# Mutating a minibinder against an ArsR family regulator

The target was an ArsR family transcriptional regulator from Methylobacteriaceae, possibly a single domain of it: MRLTLDQFGDWIVDPIEIAIRLNMTELHLRFLMKLGLVTSRIEAGSGDDEGRSRVTIRTHQIAWQGVFDEAGDLLSERQL

The starting binder had 83 residues: SKNMIFLEGRPYMNLKRRLEVIVSDPSLSFEEKIKLGQEEVKKFYERIKEKLKEYGYPKAKVEVKLTIYDDNTLDLSLTIEFQ

Predicted starting complex, target first:
Amino acid sequence: MRLTLDQFGDWIVDPIEIAIRLNMTELHLRFLMKLGLVTSRIEAGSGDDEGRSRVTIRTHQIAWQGVFDEAGDLLSERQL
Amino acid sequence: SKNMIFLEGRPYMNLKRRLEVIVSDPSLSFEEKIKLGQEEVKKFYERIKEKLKEYGYPKAKVEVKLTIYDDNTLDLSLTIEFQ
Repeated sequence: MRLTLDQFGDWIVDPIEIAIRLNMTELHLRFLMKLGLVTSRIEAGSGDDEGRSRVTIRTHQIAWQGVFDEAGDLLSERQL
Repeated sequence: SKNMIFLEGRPYMNLKRRLEVIVSDPSLSFEEKIKLGQEEVKKFYERIKEKLKEYGYPKAKVEVKLTIYDDNTLDLSLTIEFQ
């Protein structure tokens, strides 16, 4: 998985990439998002992790966490 | 586009960097650090809300938490509930 940049430098990702990792269809993920049942949290690294970010995407039953470098490349991931 | 999930990597990292400059500035009092930090968070919050509307989440709930400590360190977090 690779994050892309929009025209303002913000990271974006195709919802199918997230849906697969949450063990659901894209349609199901979009449905949960419209209901306010999907959250994301971002945390920035410091010290040895400077320039990295950790993203946690959570639903009621499952969460996914990925660590990204400054270029938006996925360094590690886990399902929670 | 409206079909993409918005993940706030670079603008969030840039905010943290700006806040670290403020927090570590010896010419600023603690109260000035808080005031300037809150102003930066407000600008960032407004930007995130606007971007979420653009990507199809006009009712999204956004929380940006800034804590500044007396040892000139900080904690920053961003949480988005898509809607």

The site offered two strand edges for backbone hydrogen bonding. The binder's first strand paired with target W11 and V13, near the acidic D10, while its third strand and following loop paired with target V38, S40 and I42. Two binder helices added side-chain contacts.

All structures and binding outcomes here were computed, not measured. Each variant was made from, and compared with, the best design so far, called the incumbent. Mutations always refer to the binder.

## M4→W, G56→D and I80→L

Loop residue M4 lay against target I12, V13 and D14. The backbones of G56, in another loop, and I80, in the third strand, bonded to target K34 and S40 respectively. With all three mutated, binding was predicted to be poorer.

Those contacts survived, and D56 added a salt bridge to target K34, but packing on target A44 and G36 diminished elsewhere. No single mutation could be blamed.

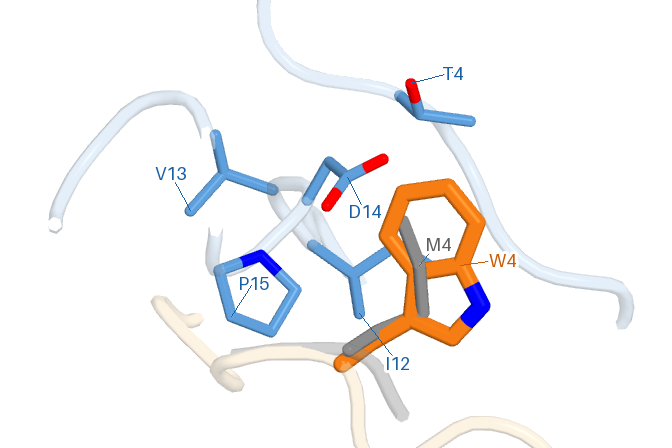
M4→W near target I12, V13 and D14, with the old side chain gray, the new one orange and target residues blue. Here and below, any dashes link polar atoms that lie close in one sampled model; the text follows the consensus of the predictions, so the two can differ.

## F6→Y and F82→Q

First-strand F6 touched target D10, while loop residue F82 rested on target M33, V38 and S40. This variant was expected to bind far less tightly than the incumbent.

It had no reliable placement on the target. Swapping a ring for a polar amide beside target M33 and V38 was a plausible cause, though F82→Q was never tested alone.

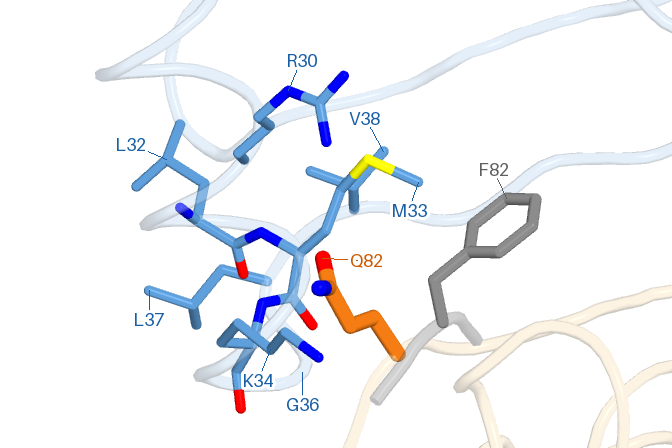
F82→Q, overlaid on the incumbent's pose, near target M33 and V38.

## L78→F

Third-strand L78 met target I42 through both backbone pairing and packing. The computed verdict on phenylalanine was strongly destabilizing for binding.

No dependable complex emerged to explain why. The larger ring may have fitted poorly among the side chains then surrounding it.

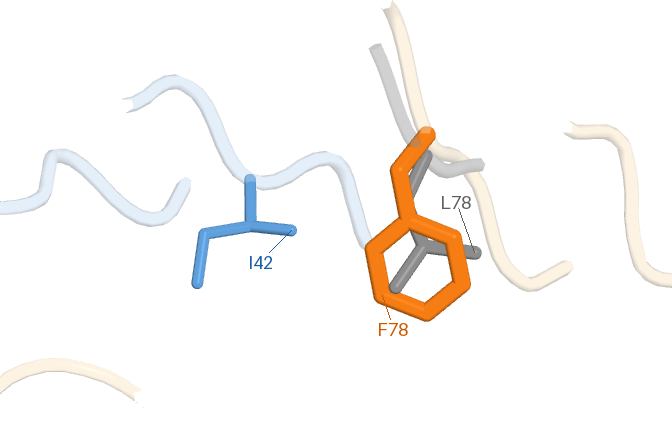
L78→F, overlaid on the incumbent's pose, beside target I42.

## L78→D

The same leucine, against target I42, became aspartate. The predicted consequence for complex formation was a large loss.

The binding geometry was again uncertain. Burying a carboxylate against isoleucine would probably strip away its water without supplying a polar partner.

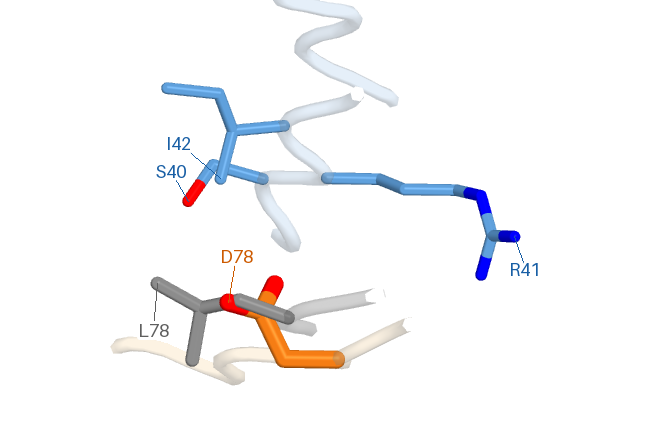
L78→D, overlaid on the incumbent's pose, near target S40, R41 and I42.

## L7→V

First-strand L7 paired with target W11 and nestled against target L3, W11 and V13. With valine there, modelled binding was far poorer.

The binder could not be positioned with confidence. Valine suits strands but is shorter, so this hydrophobic patch may have needed leucine's reach and shape.

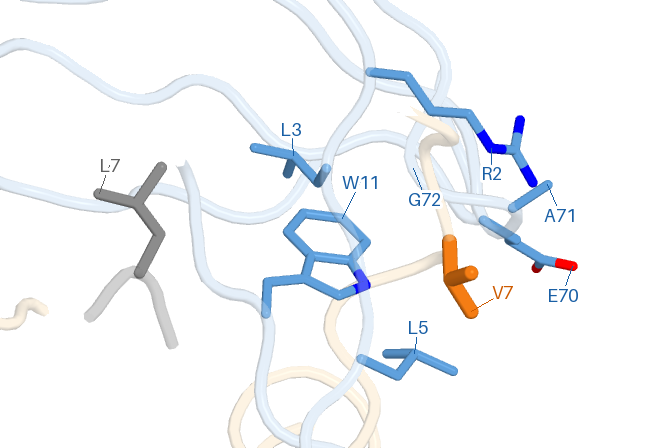
L7→V, overlaid on the incumbent's pose, near target L3 and W11.

## K2→D, Y12→D and I80→Y

Loop residue K2 grazed target R30, first-helix Y12 covered target I42, E43 and A44, and I80 paired with target S40. The variant was expected to bind much less tightly.

No trustworthy pose resulted. Replacing the ring at position 12 with an acid near target E43 might have hurt, but so might either other mutation.

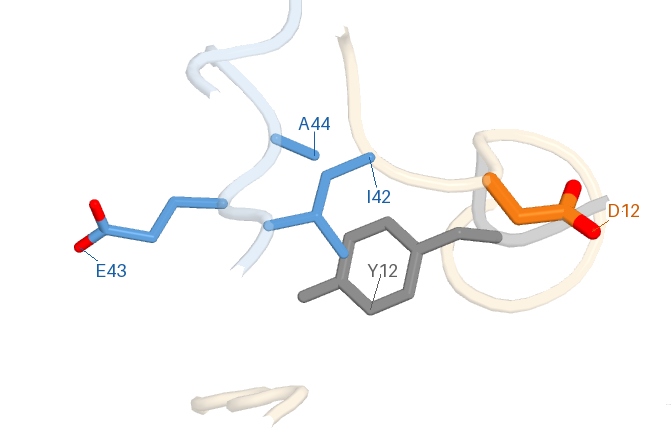
Y12→D, overlaid on the incumbent's pose, near target I42, E43 and A44.

## L7→Y, K16→E and L78→V

L7 and L78 supplied packing at the two target strand edges, while first-helix K16 touched target A44 and bonded to the backbone of target G45. The predicted verdict was severely destabilizing for binding.

The complex was unresolved. Reshaping both leucines and reversing a charge may have disturbed several contacts at once. The starting design remained the incumbent.

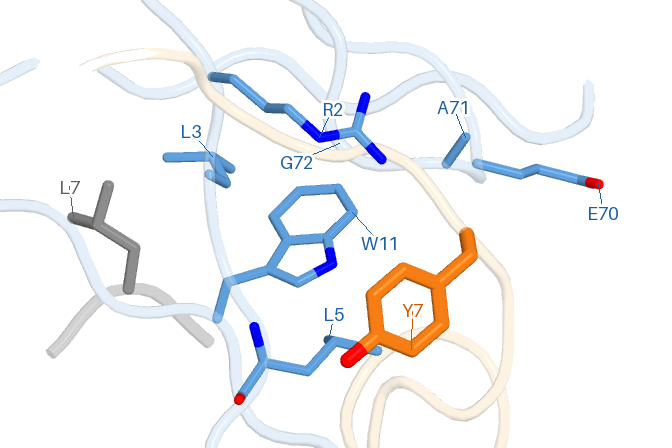
L7→Y, overlaid on the incumbent's pose, near target L3, L5 and W11.

## E8→M

First-strand E8 sat close to target D10, another negative charge. The computed consequence of methionine was a large gain in binding, and this variant became the incumbent.

M8 packed against target I42, and binder L7 reached target W64 and F68, although binder F6 and M13 lost contacts. The mutation probably both relieved repulsion and added useful hydrophobic surface.

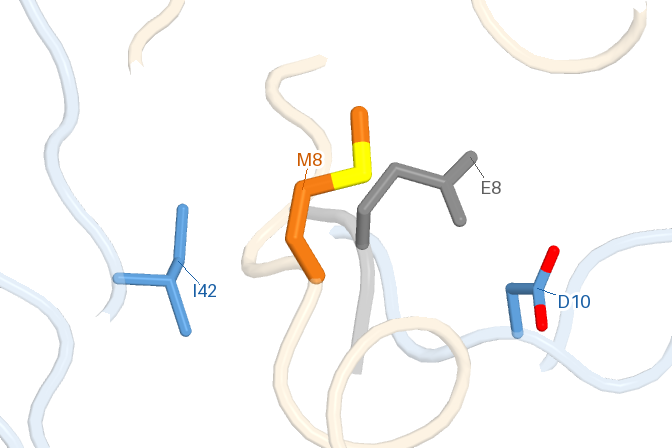
E8→M near target D10 and I42.

## P11→S, Y12→F and E81→R

In the first helix, P11 touched target D10, and Y12 lay on target I42, E43 and S53 while bonding to the backbone of target A44. Third-strand E81 touched target G36 and T39. With these mutations, binding was predicted to be better, and all were carried forward.

S11 hydrogen-bonded to target D10 through backbone and side chain, and binder M8 now paired with target W11. F12 touched target I42 and A44, while R81 kept its predecessor's contacts. Serine's hydrogen-bond donors, which proline lacks, may have helped, but their contribution was not isolated.

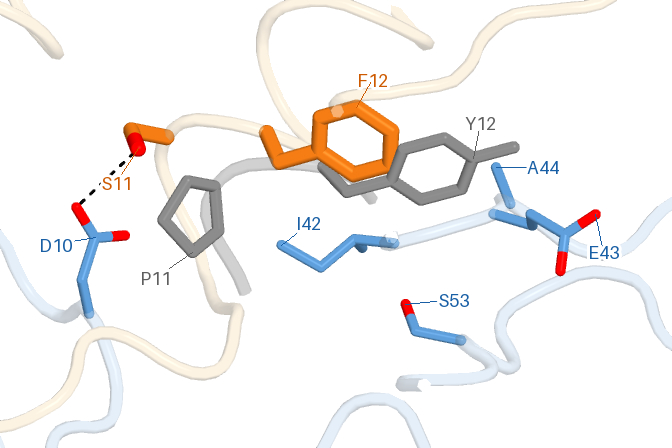
Y12→F and P11→S near target D10, I42 and A44.

## R47→Y and L78→F

Second-helix R47 had no consistent target contact by now, and L78 still met target I42. The variant was expected to bind more tightly, and it became the incumbent.

Y47 hydrogen-bonded to target D10, and F78 kept leucine's contacts. Nearby, binder L76 paired with target A44 and binder S77 touched target E43. Because L78→F alone had fared badly, its effect apparently depended on context, whether Y47 or the mutations adopted in between.

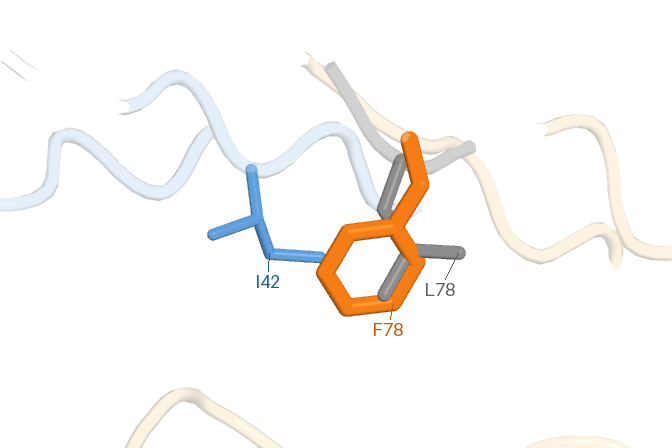
L78→F beside target I42.

## M8→Q, F78→L and Q83→I

M8 now lay among target W11, S53, V55 and F68, F78 met target I42, and terminal Q83 skimmed target M33 through G36. The modelled verdict was destabilizing for binding.

Positions 8 and 78 kept their backbone pairing, but Q8 traded packing on target W11 and S53 for I42, and binder S77 left target E43. A polar amide may have suited this mostly hydrophobic patch less well, though the three effects were inseparable.

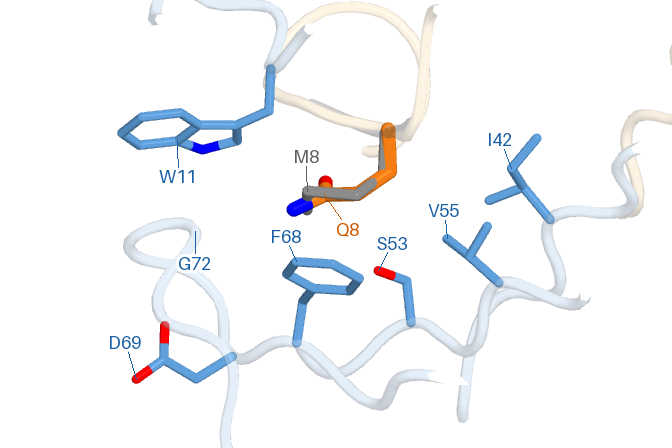
M8→Q near target W11, I42, V55 and F68.

## M13→S, S77→Q and I80→S

First-helix M13 touched target G51, third-strand S77 touched target E43, and I80 paired with target S40. The predicted consequence for complex formation was a heavy loss.

S80 gained a hydrogen bond to target S40, but S13 and Q77 scarcely reached the target. The new bond apparently could not offset lost packing.

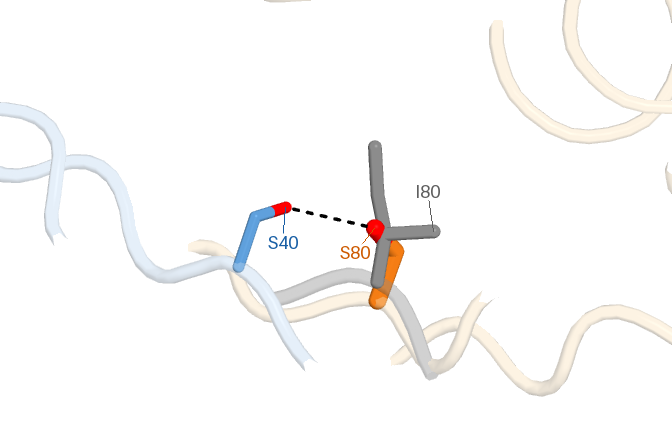
I80→S beside target S40.

## M4→I

M4 still rested on target I12, V13 and D14. With isoleucine substituted, computed binding was poorer.

I4 only brushed the target, and binder L7 lost target L3. Methionine's long, flexible chain probably followed this surface better than a branched one.

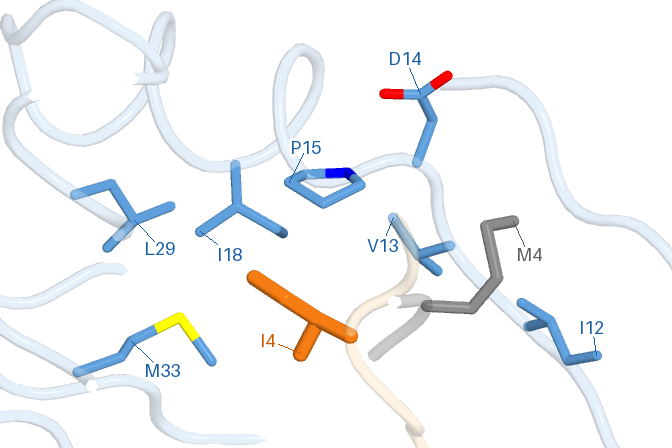
M4→I near target I12, V13, D14 and P15.

## F6→Y

F6 leaned on target D10. The tyrosine variant was expected to bind about as well as the incumbent, which was retained.

Y6 made the same contact, suggesting that the hydroxyl mattered little. This also pointed toward F82→Q as the liability in the earlier pair, although the background differed.

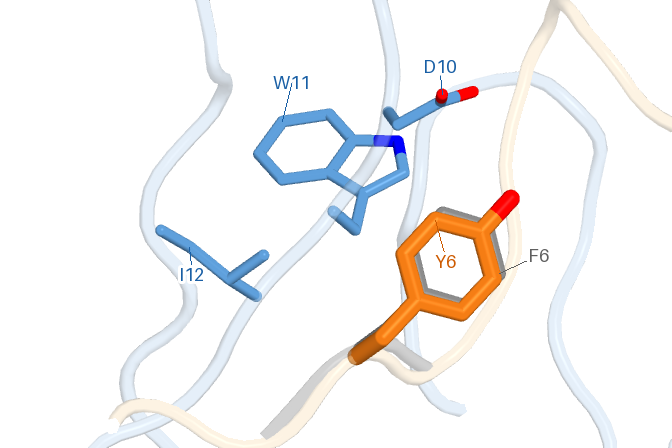
F6→Y near target D10, W11 and I12.

## F6→H, R10→V and L76→F

F6 touched target D10, first-helix R10 bonded through its backbone to target G9 and D10, and third-strand L76 paired with target A44. The computed verdict was strongly destabilizing for binding.

H6 shifted to target I12, V10 lost the bond to target G9, and F76 made only glancing contact. Binder M8 also stopped pairing with target W11, so together the mutations seemed to loosen both strand edges.

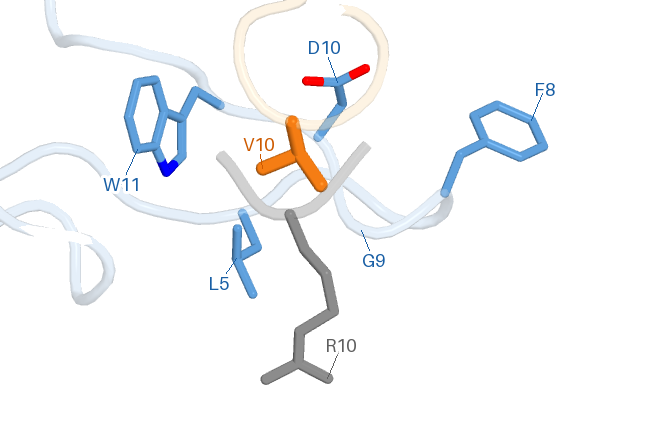
R10→V near target G9, D10 and W11.

## T79→N

Third-strand T79 lay against target R41. The predicted consequence of asparagine was a large loss of binding.

N79 still touched target R41, so local contacts did not explain the result. Asparagine's weaker strand preference might have shifted the binder, whose M8 lost packing on target W11 and V55.

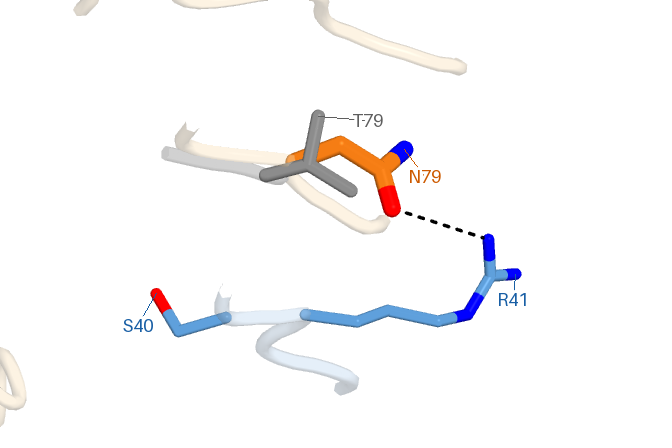
T79→N near target S40 and R41.

## F12→N and L76→I

F12 covered target I42, E43 and A44, and L76 paired with target A44. This variant was expected to bind far less tightly.

Both new residues hardly touched that stretch, and the backbone pairing at position 76 disappeared. Losing the ring was a plausible cause, as with Y12→D, but neither mutation was tested alone.

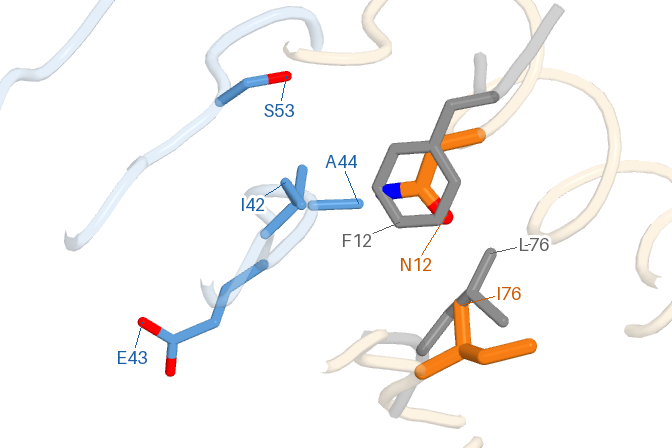
F12→N and L76→I near target I42, E43 and A44.

## The resulting design and the target's preferences

The best design carried E8→M, P11→S, Y12→F, R47→Y, L78→F and E81→R, and was predicted to bind far better than the start: SKNMIFLMGRSFMNLKRRLEVIVSDPSLSFEEKIKLGQEEVKKFYEYIKEKLKEYGYPKAKVEVKLTIYDDNTLDLSFTIRFQ

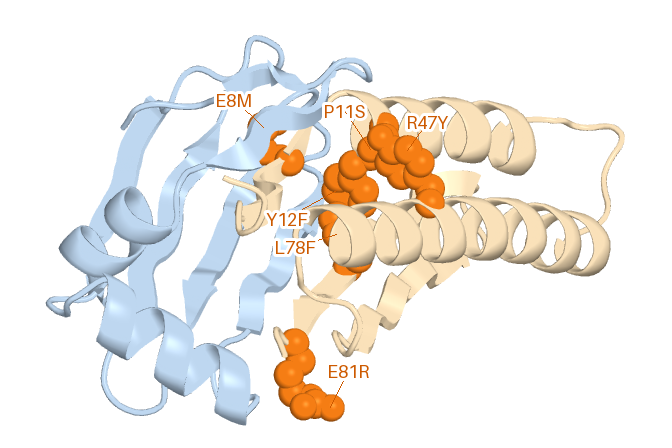
The final complex, with the target pale blue, the binder pale orange and side chains differing from the start as orange spheres.

The predictions favored backbone pairing along both target edges, through binder positions 5, 7, 8 and 10 on one side and 76, 78, 80 and 82 on the other. Single mutations supported methionine at binder positions 4 and 8, leucine at 7 and threonine at 79, while 6 accepted phenylalanine or tyrosine. Position 78 favored a hydrophobic residue whose best size depended on context.

Combined mutations suggested, less firmly, aromatic rings at binder positions 12 and 82, and hydrogen-bond donors at 11 and 47 facing target D10. The predictions disfavored acids beside target D10 or I42, shorter branched residues at binder positions 4 and 7, and polar replacements for well-packed hydrophobic side chains.